# Side-chain swaps in a minibinder against an Acidimicrobiales ABM domain-containing protein

The starting design was an 88-residue, four-helix minibinder that sat against a long loop and a neighbouring helix of an ABM domain-containing protein from an Acidimicrobiales bacterium. All structures and binding outcomes described here were computed, and none was tested by experiment.

Target sequence: MTVTITIAFEAGEGCRDELVDAMIGVIPDTQAFEGCENIRFVESVDQPGSLLLVEDWASIEHYQRYKAWRAESGTSVLSKGLVKGTPETQVFNPLL

Starting binder sequence: VSEEEAREFDEELRRVIRKLIERYLSGEDPEEVERELERVMQSYEGTSEEIMDRALEALEEVLEEVPPEQREEARKFVRLVLYSMFAN

In silico complex, binder last:
């Protein structure tokens, strides 16, 4: 069953541009991963540096395999010193 | 973040990481404890680097309680869980 994943995160002080560039640099690998159906990467209109990934995956299992791959490969952008706090991830069932 | 809040965070990290290792080594499903760990990490105001550094330090402290022959296996598992929380 398809799922929608949101990952909300905040850029560290002075880190917005570098974080955005780094994330754009790794998104192609995400888009190529088995089960990834769509990715949008957006920024809050009113709060520069407040960022959101919106991803559609063929199943939660596909997403979990992708997450494990990022962790094992050491290629996660969000674990670097560019992010403030811990990202907030939510999983949604599509209603449309 | 006050020194008291940081101390409480480190204590909660150790508590949950200990539970996570126990679940893993006993063959029980760790998913519920993984979510608990995520909530603990989200409760702390700091950079992602500081949060990860504190979690990794807490892991090393808890590993002293684990039988030596199981430490590398437990370390590898918990590091995977921690890094996956920052994946994407």
């Amino acid at each position: 069953m398809t799922v929608t994943i949101t990952i909300a995160f905040e850029a560290g002080e002075g880190c917005r541009d570098e974080l955005v560039d780094a994330m754009i640099g790794v998104i192609p690998d995400t888009q190529a991963f088995e089960g990834c159906e769509n990715i949008r990467f957006v920024e809050s209109v009113d709060q520069p540096g407040s960022l959101l990934l919106v991803e559609d995956w063929a199943s939660i299992e596909h997403y979990q395999r992708y997450k494990a791959w990022r962790a094992e490969s050491g290629t996660s952008v969000l674990s670097k010193g560019l992010v403030k706090g811990t990202p907030e991830t939510q999983v949604f069932n599509p209603l449309l | 973040v006050s020194e008291e809040e940081a101390r409480e965070f480190d204590e909660e990290l150790r508590r949950v990481i200990r539970k996570l290792i126990e679940r893993y080594l006993s063959g029980e499903d760790p998913e519920e404890v993984e979510r608990e760990l995520e909530r603990v990490m989200q409760s702390y105001e700091g950079t992602s680097e500081e949060i990860m550094d504190r979690a990794l330090e807490a892991l090393e402290e808890v590993l002293e309680e684990v039988p030596p022959e199981q430490r590398e296996e437990a370390r590898k598992f918990v590091r995977l869980v921690l890094y996956s929380m920052f994946a994407n």

From binder helix 2, the Met41 backbone hydrogen-bonded to target Thr86, while Gln42 rested on that threonine and bonded to the backbone of target Pro87. Binder Gly46 and Ile51 met target Gly85, and Ser48, early in helix 3, bonded to the backbone of target Lys80 and Val83. In helix 4, binder Tyr83 lay against target Ala71, and Phe86 sat among target Leu78, Ser79, Thr86 and Pro87, with its backbone bonded to target Ser76. Binder Ala87 contacted target Lys67.

Each candidate was built from, and compared with, the best design so far, termed the reference.

## Helix 2 and the binder's C-terminal region

The E38Q candidate, set against the reference, was predicted to be an equivalent binder. Glu38, on binder helix 2, had only grazed target Thr89, and glutamine merely brushed target Pro87, Glu88 and Thr89. The charge at this peripheral site appeared to matter little, and the swap was not kept.

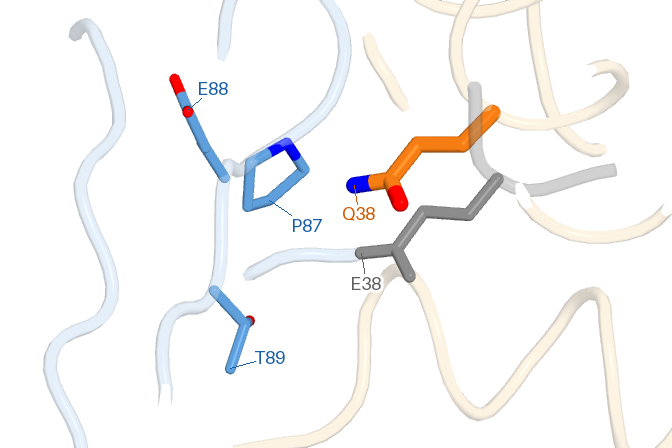
E38Q near target Pro87, Glu88 and Thr89, with the old side chain in gray, the new one in orange and target residues in blue. Throughout, dashed lines are the polar contacts of just the one model drawn; the description keeps to bonds found in a majority of the models.

Computationally, the binder carrying M41F, Q42F, E49N and L80Y bound unfavorably compared with the reference and was set aside. It could not be placed reliably on the target. Binder Glu49 and Leu80 had been marginal contacts, whereas Met41 and Gln42 both engaged target Thr86. Phenylalanine cannot reproduce the Gln42 side-chain hydrogen bond, which may have contributed, although no swap was isolated.

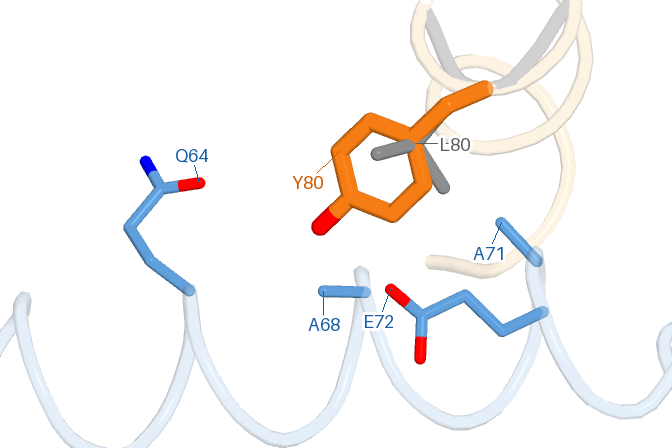
L80Y, laid onto the earlier design's pose, beside target Gln64, Ala68, Ala71 and Glu72.

N88Q in the binder gave what was likely a better binder than the reference, and was carried forward. The terminal Asn88 had only skimmed a largely hydrophobic pocket. Gln88 packed against target Ile7, Met23, Leu53, Tyr66 and Leu78 and hydrogen-bonded to target Glu55 and Tyr66, while its backbone bonded to target Ser76, Val77 and Leu78. The extra methylene apparently let the amide reach polar partners within the pocket.

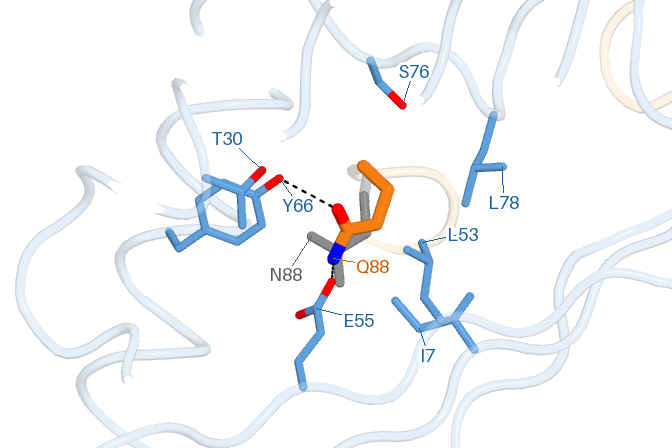
N88Q among target Ile7, Thr30, Leu53, Glu55, Tyr66, Ser76 and Leu78.

## Helix 3 and the target loop

Carrying S48D, the binder was predicted to be much weaker than the reference, and the swap was dropped. Binder Ser48 had nestled against target Val83, hydrogen-bonding to the backbone of target Leu78, Lys80 and Val83. No dependable pose emerged with aspartate. A larger, charged group unable to donate hydrogen bonds is probably ill suited to such close quarters with backbone carbonyls.

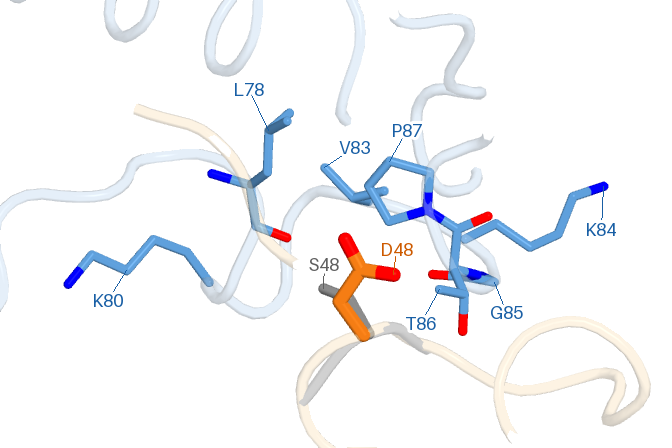
S48D, laid onto the earlier design's pose, with target Leu78, Lys80 and Val83 through Pro87.

For the candidate with E12R, S48G, Y83F and A87S, predicted affinity fell relative to the reference, which was retained. Its binding mode was uncertain. Binder Glu12 had made no lasting contact, but the other swaps removed the Ser48 side chain from the target loop and altered the residues resting on target Ala71 and Lys67. Their effects could not be separated.

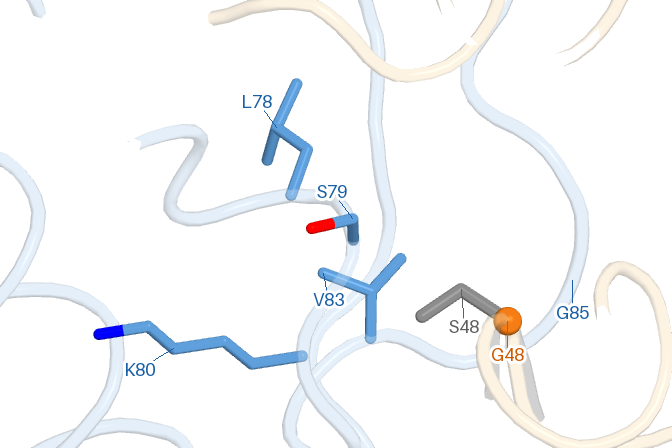
S48G beside target Leu78, Ser79, Lys80, Val83 and Gly85.

The computed verdict on S48A was improved binding, and this candidate became the reference. Binder Ala48 gave up the serine's side-chain hydrogen bonds but kept the backbone bond to target Val83 and packed against both target Ser79 and Val83. Binder Glu49 also settled onto target Lys80. A snug methyl group, which avoids the cost of stripping water from a hydroxyl, may have been worth more than the lost bonds.

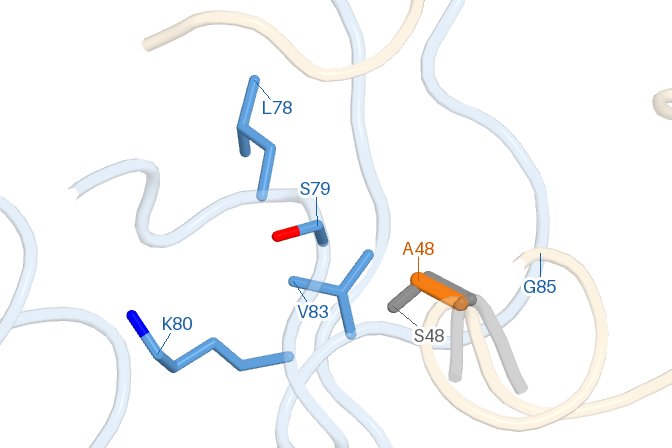
S48A beside target Leu78, Ser79, Lys80, Val83 and Gly85.

The M52F candidate, set against the reference, was modelled as an equivalent binder and was not adopted. Met52, on binder helix 3, had no persistent partner, whereas phenylalanine reached target Ser79. Binder Ser84 gained contact with target Lys67, but Gln88 lost its packing against target Ile7 and Tyr66, so gains and losses may have cancelled.

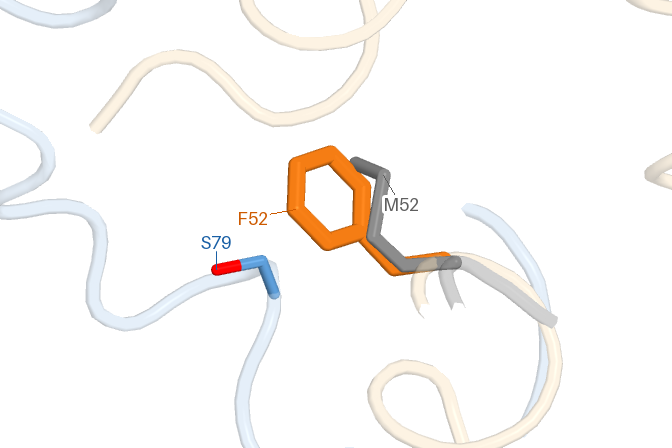
M52F next to target Ser79.

## Helix 4 and its surroundings

Computationally, the binder carrying E38S, M41R, E45K and Y83V bound very unfavorably compared with the reference and was discarded. No convincing complex was obtained. The first three swaps made the region around the binder's Met41 contact with target Thr86 more positive, while Y83V removed the ring lying on target Ala71. Either change could have contributed.

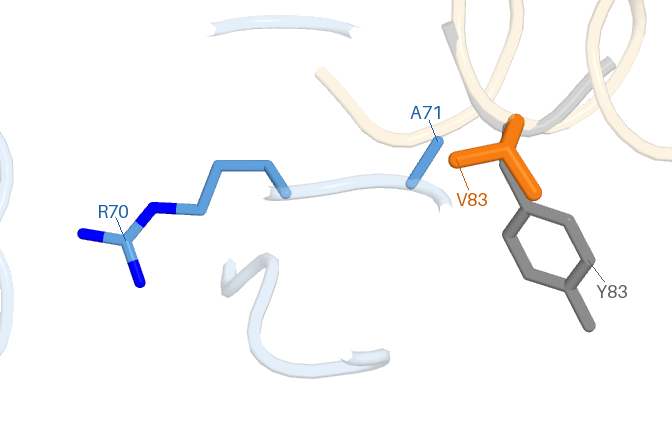
Y83V, laid onto the earlier design's pose, near target Arg70 and Ala71.

K76R and M85F together yielded a predicted better binder than the reference, and both were kept. On binder helix 4, neither lysine nor arginine at position 76 held a steady contact, and Phe85, like the methionine, only grazed target Pro87. Binder Gln88 lost its packing against target Ile7. The contacts did not explain the improvement.

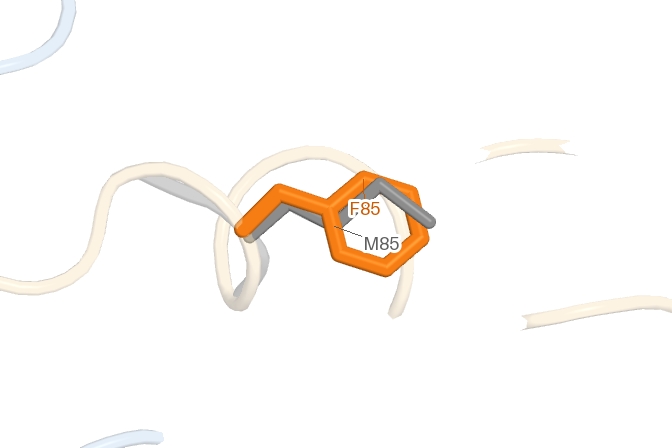
M85F, with no target residue close enough to be drawn.

Carrying Q42Y, E49L, S84W and F86V, the binder was expected to be far weaker than the reference and was not pursued. Its placement was unresolved. Valine could hardly fill the space that binder Phe86 had occupied among target Leu78, Ser79, Thr86 and Pro87. However, the candidate also replaced the binder's hydrogen-bonding Gln42 and added bulk near target Lys67, so the cause remained open.

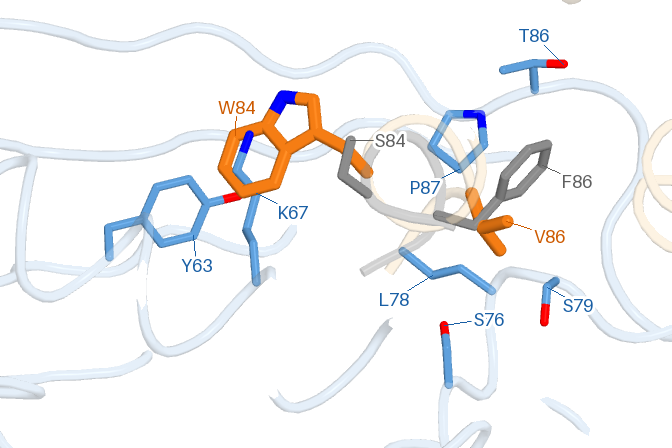
F86V and S84W, laid onto the earlier design's pose, with target Tyr63, Lys67, Ser76, Leu78, Ser79, Thr86 and Pro87.

For the candidate with A48S, L80A, F85R and Q88H, computed affinity fell sharply, and the reference stood. No trustworthy pose was found. The set reversed the favorable alanine swap, shortened binder Leu80 where it met target Ala68, and put a charge near target Pro87. Histidine may also have lacked the reach of binder Gln88, which in this reference bonded to target Thr30 and Tyr66.

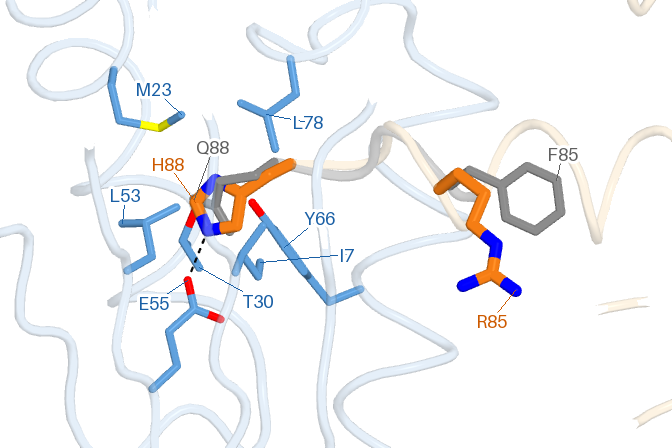
Q88H and F85R, with target Ile7, Met23, Thr30, Leu53, Glu55, Tyr66 and Leu78.

The computed verdict on F86Y was reduced binding, so phenylalanine stayed in the reference. Binder Tyr86 preserved the packing against target Leu78, Ser79, Thr86 and Pro87 and the backbone bond to target Ser76. It added a hydrogen bond to target Thr86, and binder Leu80 gained contact with target Ala71. These contacts did not account for the decline, showing that an added hydrogen bond need not improve a prediction.

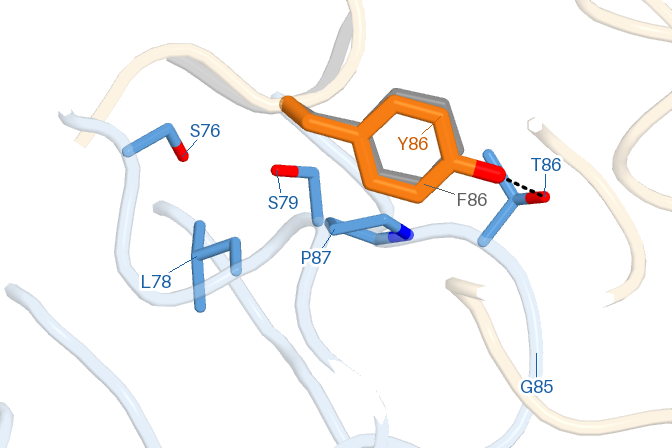
F86Y among target Ser76, Leu78, Ser79, Gly85, Thr86 and Pro87.

The L80V and Q88V candidate, set against the reference, was predicted to be a weaker binder and was rejected. Binder Val88 still touched target Met23 and Leu78 but lost the packing against target Leu53 and Tyr66 and all of the glutamine's hydrogen bonds. Binder position 80 shifted from target Ala68 to Glu72, while binder Ser84 and Ala87 gained contacts with target Lys67 and Arg70, respectively. An underfilled pocket was a plausible cause, although Q88V was not tested alone.

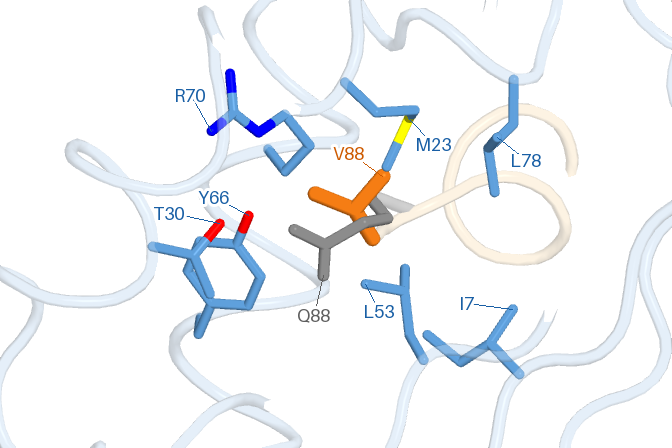
Q88V among target Ile7, Met23, Thr30, Leu53, Tyr66, Arg70 and Leu78.

Computationally, the binder carrying A48E, S84N, F85Y and F86Q bound much less favorably than the reference and went no further. It had no well-defined position on the target. Binder Ser84 and Phe85 had been peripheral, so the likelier causes were a long, charged glutamate where Ala48 had fitted against target Ser79 and Val83, and a polar glutamine in place of the Phe86 ring.

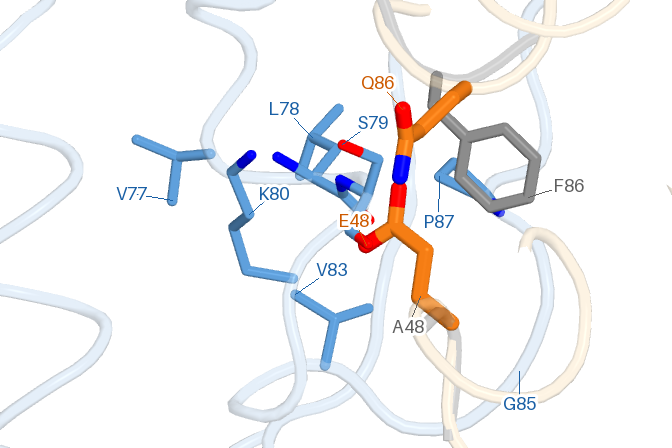
F86Q and A48E, laid onto the earlier design's pose, with target Val77 through Lys80, Val83, Gly85 and Pro87.

## Packing across helices 2, 3 and 4

M41L, M52F and L80I together gave a predicted better binder than the reference, and all were carried forward. Binder Leu41 kept the backbone bond to target Thr86 and now also packed against it, Phe52 reached target Ser79, and position 80 moved from target Ala68 to Ala71. Binder Arg79 bonded to the backbone of target Ala71, and Tyr83 spread onto target Arg70 and Gly74. In exchange, binder Gln42 lost its bond to target Pro87, and Gln88 lost its packing on target Tyr66 and its bond to target Ser76. Broader packing may have outweighed these losses. Since M52F alone had been neutral in an earlier reference, the gain probably involved the other swaps or the changed background.

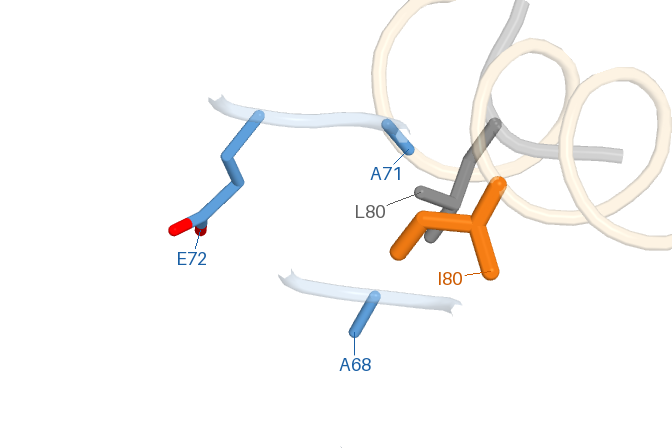
L80I beside target Ala68, Ala71 and Glu72.

Carrying L82I and F86Y, the binder was predicted to be no different from the reference, which stayed in place. Binder position 82 made no stable contact with either side chain. Tyr86 again added a hydrogen bond to target Thr86, while binder Tyr83 lost contact with target Arg70. The earlier penalty for tyrosine was not apparent, possibly because of L82I or the swaps adopted in between.

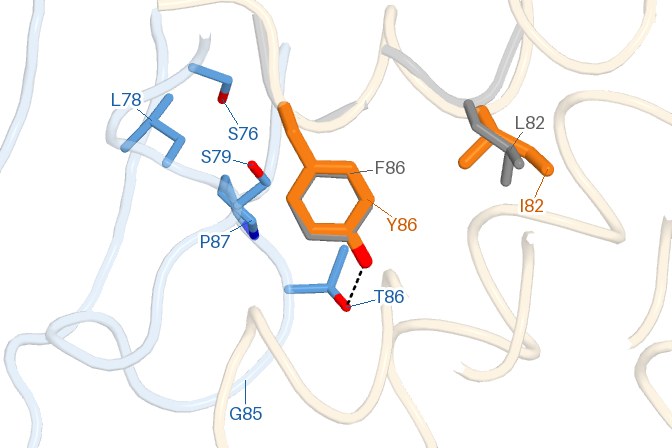
F86Y and L82I, with target Ser76, Leu78, Ser79, Gly85, Thr86 and Pro87.

For the candidate with T47F, A48L and I51L, modelled affinity fell steeply relative to the reference, and none of the swaps was retained. The complex could not be modelled with confidence. Binder Thr47 had skirted the target loop, Ala48 had fitted closely against it, and Ile51 had covered target Gly85. Added bulk may have pushed the backbones apart, consistent with the other candidates that enlarged position 48.

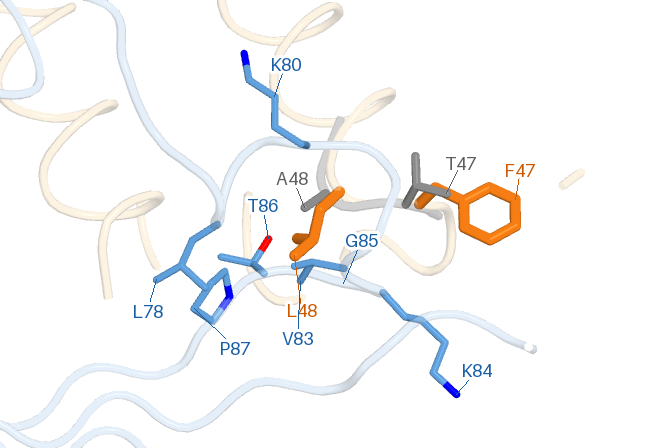
A48L and T47F, laid onto the earlier design's pose, with target Leu78, Lys80 and Val83 through Pro87.

The computed verdict on R23K, L82I, Y83G and F86Y was improved binding, and the set was adopted. Binder positions 23 and 82 had no steady partners before or after. Gly83 gave up the tyrosine's packing against target Arg70, Ala71, Gly74 and Ser76, retaining only a glancing contact with Ala71, while binder Tyr86 bonded to target Thr86. Binder Gln42 regained its bond to target Pro87 and Ile80 reached target Glu72, whereas binder Arg79 lost its bond to target Ala71 and Gln88 its bonds to target Glu55 and Leu78. Because L82I with F86Y had been neutral in the same reference, the gain seemed to require Y83G, R23K or both. Removing the large ring may have let helix 4 reseat, but the contacts did not establish this.

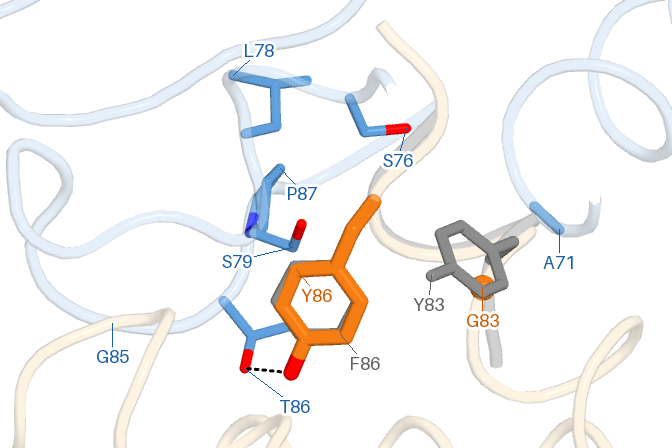
F86Y and Y83G, with target Ala71, Ser76, Leu78, Ser79, Gly85, Thr86 and Pro87.

## The whole interface

This last candidate was the best overall, with a confidently modelled interface and far better predicted binding than the starting design.

Final binder sequence: VSEEEAREFDEELRRVIRKLIEKYLSGEDPEEVERELERVLQSYEGTAEEIFDRALEALEEVLEEVPPEQREEARRFVRIVIGSFYAQ

It carried R23K, M41L, S48A, M52F, K76R, L80I, L82I, Y83G, M85F, F86Y and N88Q. In its model, binder Arg76 formed a salt bridge with target Glu72, and binder Glu49 hydrogen-bonded to the backbone of target Ser79 and Gly81.

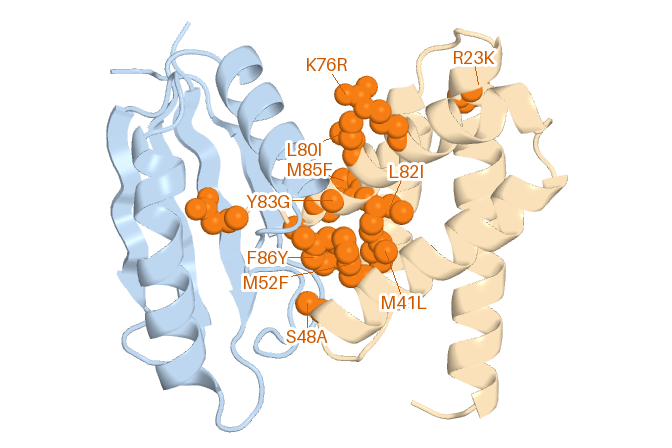
The final complex, with the target in pale blue, the binder in pale orange and side chains that differ from the start as orange spheres.

The predictions favored a binder that filled the target's pocket and followed its loop closely. Glutamine was preferred at binder position 88, apparently for combining the length to pack against target Met23, Leu53 and Leu78 with an amide that could bond to target Tyr66. Alanine was preferred at binder position 48, where it and Gly46 paired with the target backbone. Binder position 86 was aromatic in every reference, with tyrosine unfavorable alone but acceptable in later combinations. Binder Leu41 and Gln42 at target Thr86, Ile51 and Phe52 along the loop, and Ile80 on the target helix supplied the surrounding packing, whereas the ring at binder position 83 proved dispensable in the final background.

The predictions disfavored aspartate at binder position 48 most clearly. On the less direct evidence of combined swaps, they also argued against glutamate, leucine or glycine there, valine or glutamine at position 86, and valine or histidine in place of the terminal glutamine.